# Mutating a minibinder against ribosomal protein uL11

The target is large ribosomal subunit protein uL11.

Target sequence: WPPQLYLRCTGGEVGATSALAPKIGPLGLSPKKVGDDIAKATGDWKGLRITVKLTIQNRQAQIEVVPSASALIIKALKEPPRDRKKQKNIKHSGNITFDEIVNIARQMRHRSLARELSGTIKEILGTAQSVGCNVDGRHPHDIIDDINSGAVECPA

Starting binder: SSREELERAKRLLRRNITVREVYDMLAFVIEAEDEDVEELAEAAREIIESFRSRRVRRGARLAIRRIIFEIPQFREEFIEAAR

This is the structural model for those sequences.
Amino acid sequence: WPPQLYLRCTGGEVGATSALAPKIGPLGLSPKKVGDDIAKATGDWKGLRITVKLTIQNRQAQIEVVPSASALIIKALKEPPRDRKKQKNIKHSGNITFDEIVNIARQMRHRSLARELSGTIKEILGTAQSVGCNVDGRHPHDIIDDINSGAVECPA
Amino acid sequence: SSREELERAKRLLRRNITVREVYDMLAFVIEAEDEDVEELAEAAREIIESFRSRRVRRGARLAIRRIIFEIPQFREEFIEAAR
């Protein structure tokens, strides 16, 4: 069965060849080519911490971007890229709509352990709280409380 | 510093933390480097092992569930503990 490898990277950046070589060199792949391919595949995610999945088949790497809930939220905030070396523990103070939260929940549904979409929505709201942004101008946990009480109705 | 935040995240994971404290841990995980994430995963492994065949306590289970949701490479290893 083809080997699979997960890597965390910053989107759009070419990783150091020396960092890739120990992980993929034994698999018969060029670290330089794979690094260039990752940078191309992650161009839409410039500046964001993301995960890529490499599937090695026929001495080629197929690259899949596996966006996290946090990356999807931060991208929806449309903030300018930040230099992570100058700013650590970046807090995002922007705002995202509840509809955008639902859209992200649908994208993440297959990775959620929740039994219904409303549970996945609450997971995305929890991630938004950790990111530090508001949802519809409200603190994300207040919306979670309203979902639990029935004051906010979630789509199916 | 990032080392101090990592040690705080490891302490939170080891405690019987509340759901709200999980948000602080996840804030660290979102920005963490691979090395720090691997140390946090090792702390999670130690917690799971300490419960042997018993179900992991609720707070740690919620924390692990949120970690595997954010970092998919840990999903296969931790998913049963997260249920």

All structures and binding outcomes here are computed predictions, not laboratory measurements.

## Variant 1

What does Arg20→Met + Arg65→Met + Ile71→Phe do to the starting binder?

Prediction: The modelled interface deteriorates, so the mutations are dropped. Met65 in helix 4 keeps arginine's contact with target Leu113, loop residue Phe71 settles against target Arg8, and position 20 stays unengaged. Hydrogen bonds to target Asn89 and His141 disappear elsewhere, but no single mutation can be blamed.

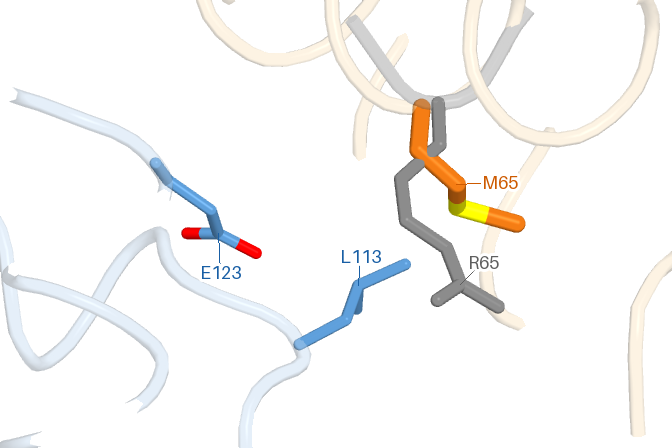
Arg65→Met near target Leu113 and Glu123, with the old side chain gray, the new orange and target residues blue. Throughout, dashed lines are the polar contacts of just the one model drawn; some don't hold up in repeat predictions, and the text doesn't count them.

## Variant 2

How does Ala27→Gly in helix 2 fare?

Prediction: The modelled interface deteriorates, and alanine stays. Its methyl group rests on target Ser130, whereas glycine makes no lasting contact. Losing that packing, and perhaps some helix stability, may explain the decline.

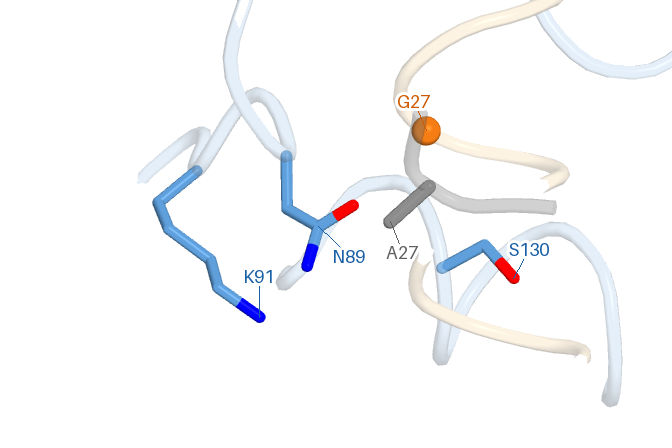
Ala27→Gly near target Asn89, Lys91 and Ser130.

## Variant 3

What about Tyr23→Asn + Ala27→Gly + Ala43→Val?

Prediction: Against the starting design, the modelled interface deteriorates, and nothing is kept. In helix 2, Asn23 retains a backbone hydrogen bond to target Ser130 but loses tyrosine's contacts with target Gly126, Gln129 and His141. Gly27 only grazes that serine, and position 43 in helix 3 remains unengaged.

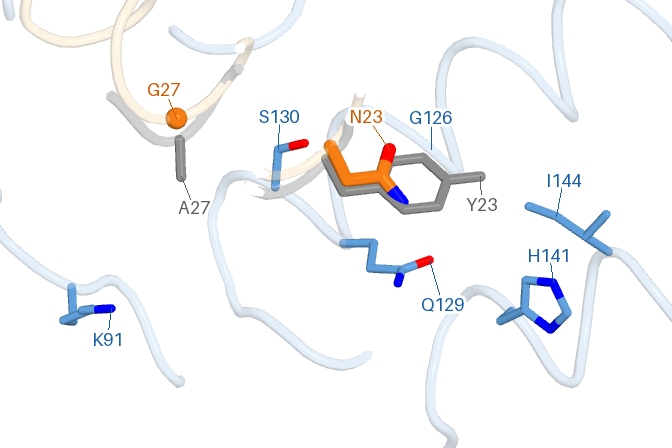
Tyr23→Asn + Ala27→Gly near target Gly126, Gln129, Ser130 and His141.

## Variant 4

What follows from Ala32→Arg + Arg66→Thr + Phe69→Thr?

Prediction: The modelled interface deteriorates sharply, and the starting design stands. Previously, loop residue Ala32 hydrogen-bonds to target Arg8, while in helix 4 Arg66 bonds to target Glu123 and Thr127, and Phe69 packs around target Met108 and Ile124. The variant cannot be placed reliably, so its contacts are unknown.

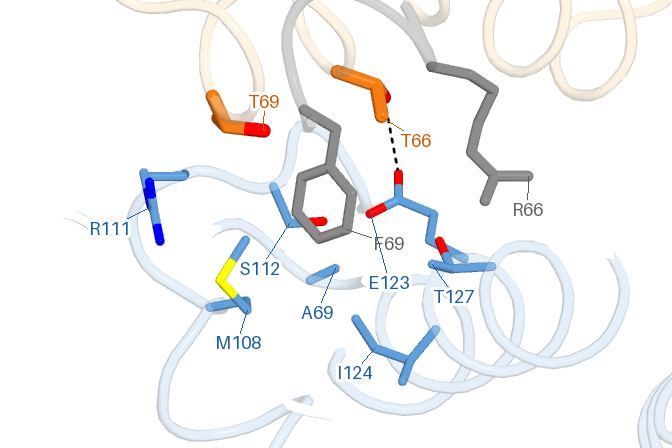
Phe69→Thr + Arg66→Thr near target Met108, Glu123, Ile124 and Thr127.

## Variant 5

How does Tyr23→Asn + Asp36→Leu + Phe51→Arg compare?

Prediction: The modelled interface improves, making this the running best. Asn23 gives up tyrosine's hydrogen bond to target His141 and forms one with target Gln129, a natural partner for a small amide. Positions 36 (helix 3) and 51 (a loop) have no lasting target contact before or after. Asn23 also appears in variant 3, so it cannot take the credit alone.

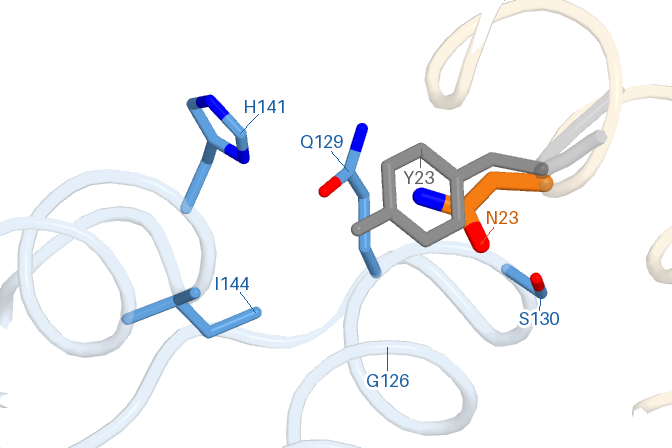
Tyr23→Asn near target Gln129, Ser130 and His141.

## Variant 6

What does Ala32→Asp + Arg66→Ser + Pro72→Asn bring?

Prediction: A large deterioration of the modelled interface rules out this set. In the running best, Pro72 in helix 5 nestles against target Thr51, Val66 and Arg111, and Arg66 reaches target Gly126 and Thr127. Serine may be too short for that role, but without a dependable structure the cause is uncertain.

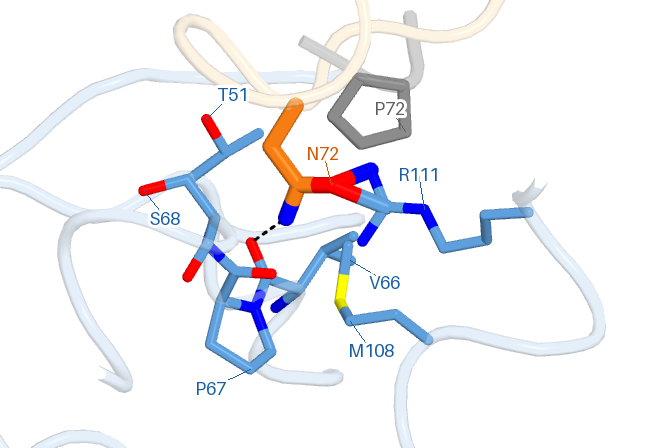
Pro72→Asn near target Thr51, Val66 and Arg111.

## Variant 7

Does the loop mutation Arg15→Gly make a difference?

Prediction: The modelled interface improves, and Gly15 joins the running best. Neither residue holds on to the target, and some contacts vanish elsewhere, including binder Asp34's salt bridge with target Arg49. The contacts do not explain the gain.

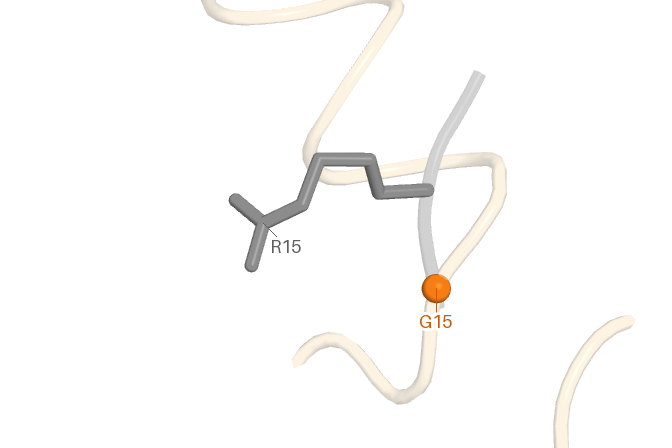
Arg15→Gly, with no target residue close enough to draw.

## Variant 8

What happens with Asn23→Ser?

Prediction: The modelled interface holds level, so Asn23 stays. Serine still lies against target Gln129 but shifts its hydrogen bond from there to target Ser130. Either small polar side chain appears to suit this spot.

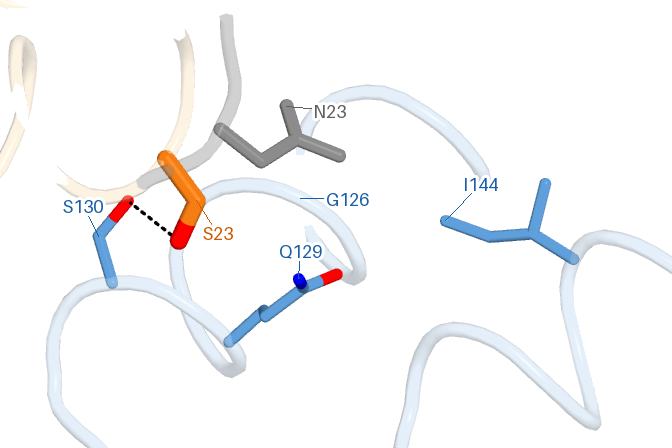
Asn23→Ser near target Gly126, Gln129 and Ser130.

## Variant 9

How does helix 4 take Phe69→Val?

Prediction: Little changes in the modelled interface's quality, and Phe69 is retained. Valine loses the ring's packing against target Met108, Arg111, Ser112, Glu123 and Ile124 but keeps the backbone hydrogen bond to Arg111. New contacts from binder Leu26 to target Thr127 and Ser130 may compensate.

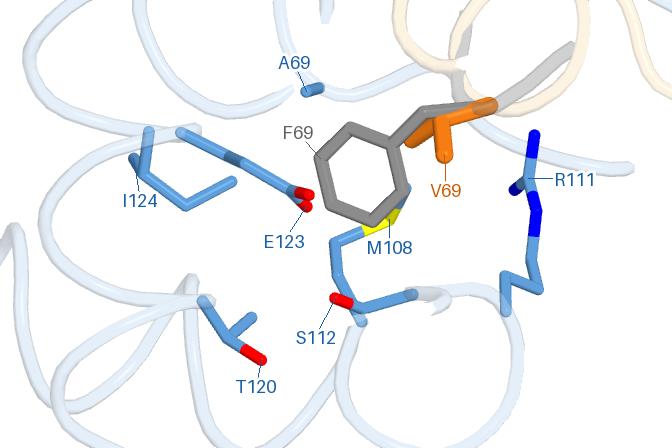
Phe69→Val near target Met108, Arg111 and Ile124.

## Variant 10

What comes of Asn23→Arg + Ile30→Lys + Glu70→Asn?

Prediction: The modelled interface deteriorates severely, and the set is discarded. Beforehand, Asn23 bonds to target Gln129, Ile30 in helix 2 leans on target Ser70, and Glu70 in helix 4 hydrogen-bonds to target Ser68 and Ser70. No trustworthy arrangement emerges afterward. Added positive charge near target Arg8 is one possible cause.

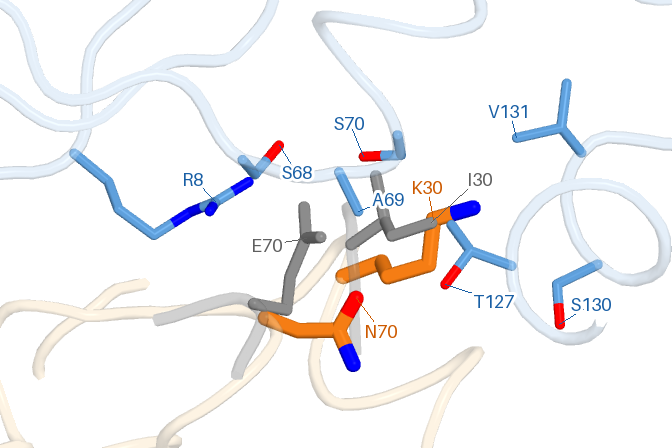
Ile30→Lys + Glu70→Asn near target Arg8, Ser68 and Ser70.

## Variant 11

What if Phe69→Glu introduces a charge?

Prediction: The modelled interface is about as good, and the running best stands. Glu69 sheds most of the ring's packing and sits near the like charge of target Glu123. However, it keeps the backbone bond to target Arg111 and adds a hydrogen bond to target Leu113's backbone, possibly offsetting those costs.

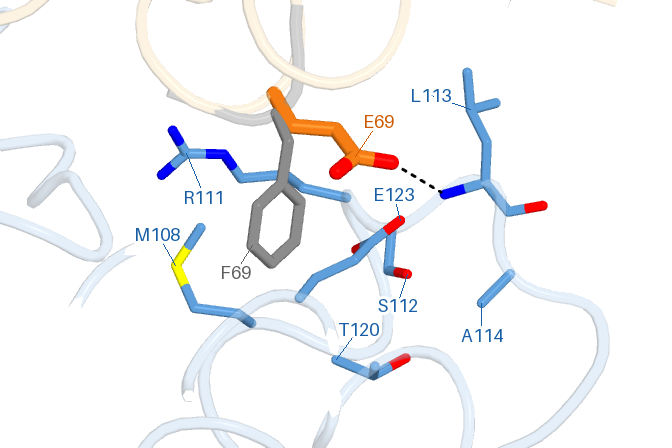
Phe69→Glu near target Arg111, Leu113 and Glu123.

## Variant 12

How does Ile30→Glu play out?

Prediction: The modelled interface neither improves nor deteriorates appreciably, so Ile30 remains. Glutamate preserves both the packing against target Ser70 and the backbone hydrogen bond to target Arg8, suggesting that neither requires a hydrophobic residue.

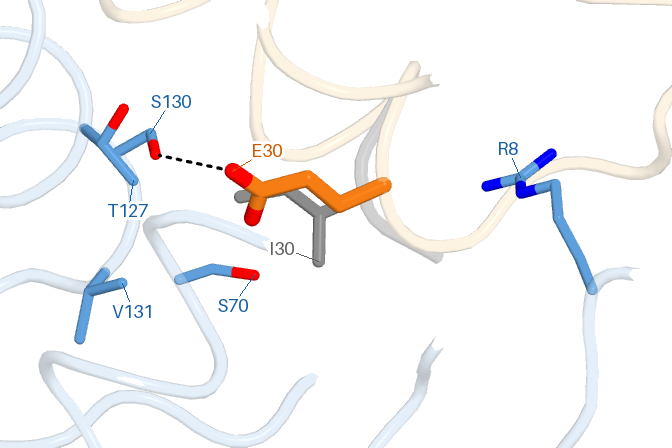
Ile30→Glu near target Arg8 and Ser70.

## Variant 13

What is the effect of Glu70→Leu?

Prediction: The modelled interface deteriorates, and Glu70 stays. Leucine touches target Thr127 but cannot reproduce the carboxylate's hydrogen bonds to target Ser68 and Ser70, including the latter's backbone. This polar patch probably needs a hydrogen-bond acceptor.

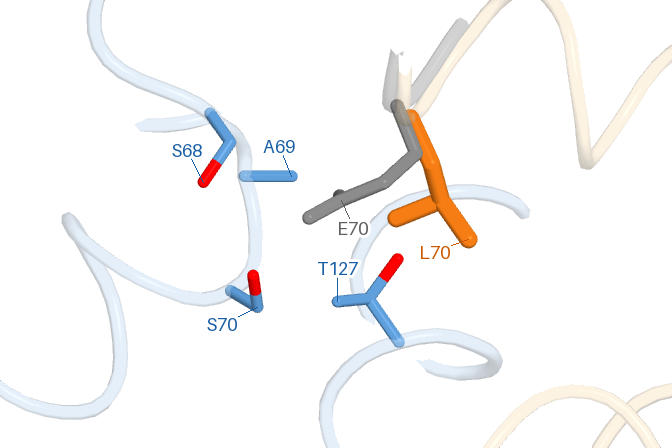
Glu70→Leu near target Ser68, Ser70 and Thr127.

## Variant 14

Where does Leu26→Pro + Ala32→Ile + Gln73→Asn lead?

Prediction: The modelled interface deteriorates steeply, and none is carried forward. In the running best, Leu26 brushes target Ser130, Ala32 bonds to target Arg8, and Gln73 in helix 5 rests on target Tyr6. Proline may disrupt helix 2, though the variant's placement is too uncertain to tell.

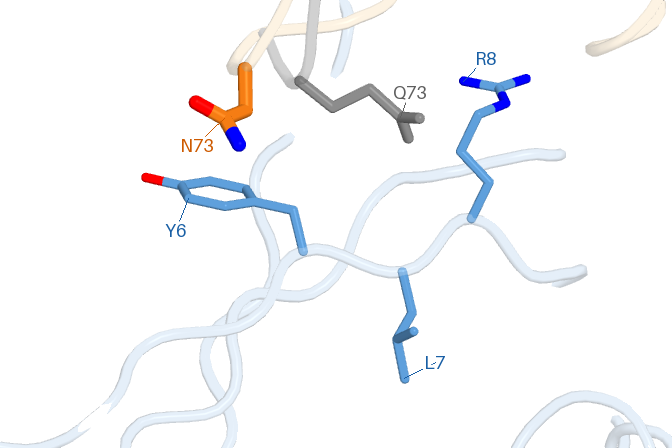
Gln73→Asn near target Tyr6, Leu7 and Arg8.

## Variant 15

What does Ile71→Phe do by itself?

Prediction: The modelled interface improves, and Phe71 enters the running best. Both residues lie against target Arg8, but an aromatic ring may better suit arginine's flat, charged end. Binder Glu70 also gains a hydrogen bond to target Ala69's backbone. Variant 1's decline may therefore reflect its other mutations or its different background.

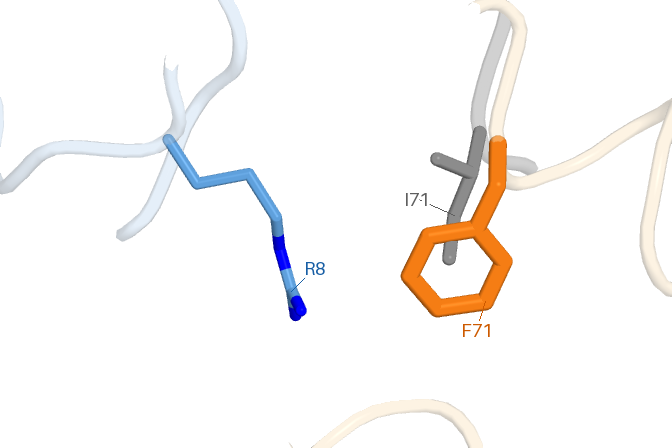
Ile71→Phe beside target Arg8.

## Variant 16

How does Glu70→Leu fare next to Phe71?

Prediction: Once more the modelled interface deteriorates, so glutamate is kept. Hydrogen bonds to target Ser68, Ala69 and Ser70 give way to glancing contacts, strengthening the case for an acceptor here.

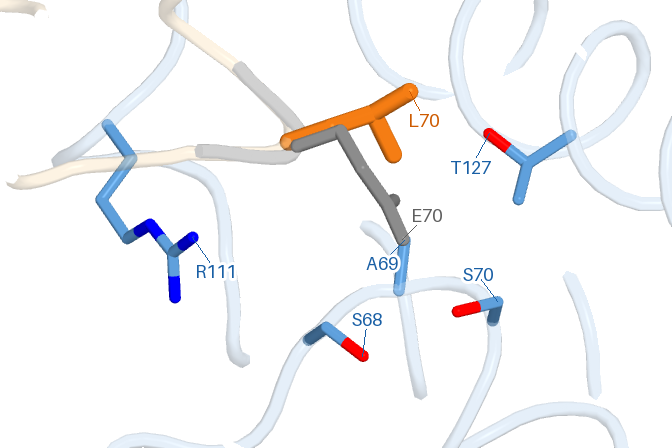
Glu70→Leu near target Ser68, Ala69, Ser70 and Arg111.

## Variant 17

What does the charge reversal Arg20→Glu do in helix 2?

Prediction: The modelled interface is essentially unchanged, and Arg20 stays. Position 20 now touches target His141 and bonds through its backbone to target Gln129 with either residue, so its charge seems unimportant.

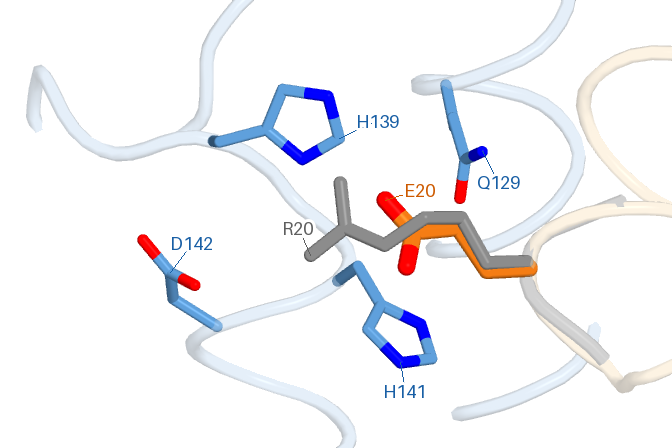
Arg20→Glu near target Gln129 and His141.

## What does this target want from a binder?

The overall best is variant 15, carrying Arg15→Gly + Tyr23→Asn + Asp36→Leu + Phe51→Arg + Ile71→Phe. Its modelled interface is confidently predicted and greatly improved over the start.

Final binder: SSREELERAKRLLRGNITVREVNDMLAFVIEAEDELVEELAEAAREIIESRRSRRVRRGARLAIRRIIFEFPQFREEFIEAAR

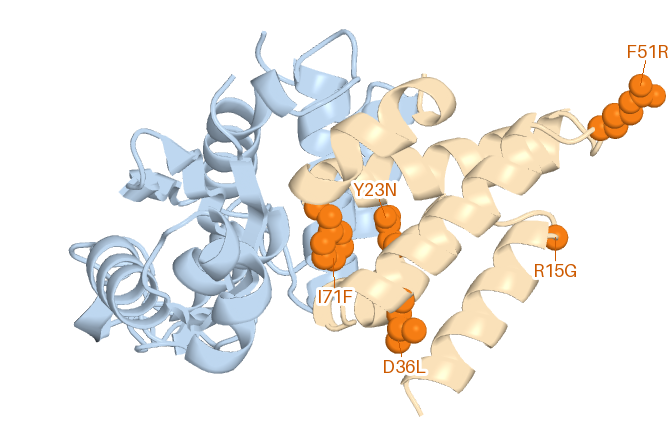
The final complex, with the target pale blue, the binder pale orange and mutated side chains as orange spheres.

The predictions favor an acceptor such as glutamate at binder position 70, facing target Ser68, Ala69 and Ser70, and an aromatic ring at 71 against target Arg8. In helix 2, they favor alanine over glycine at 27 and accept asparagine or serine at 23, beside target Gln129 and Ser130.

Binder Ala32, Arg66 and Pro72 also carry contacts and seem worth preserving, although they change only in combinations. Positions 20, 30 and 69 tolerate the single substitutions tried, perhaps because their backbone hydrogen bonds survive. Gly15 shows that residues outside the interface can matter too.

The predictions disfavor leucine at 70 and glycine at 27. With less certainty about the individual culprits, they also argue against shortening Arg66, placing proline in helix 2, or adding positive charges at 23 and 30 while removing Glu70's negative charge.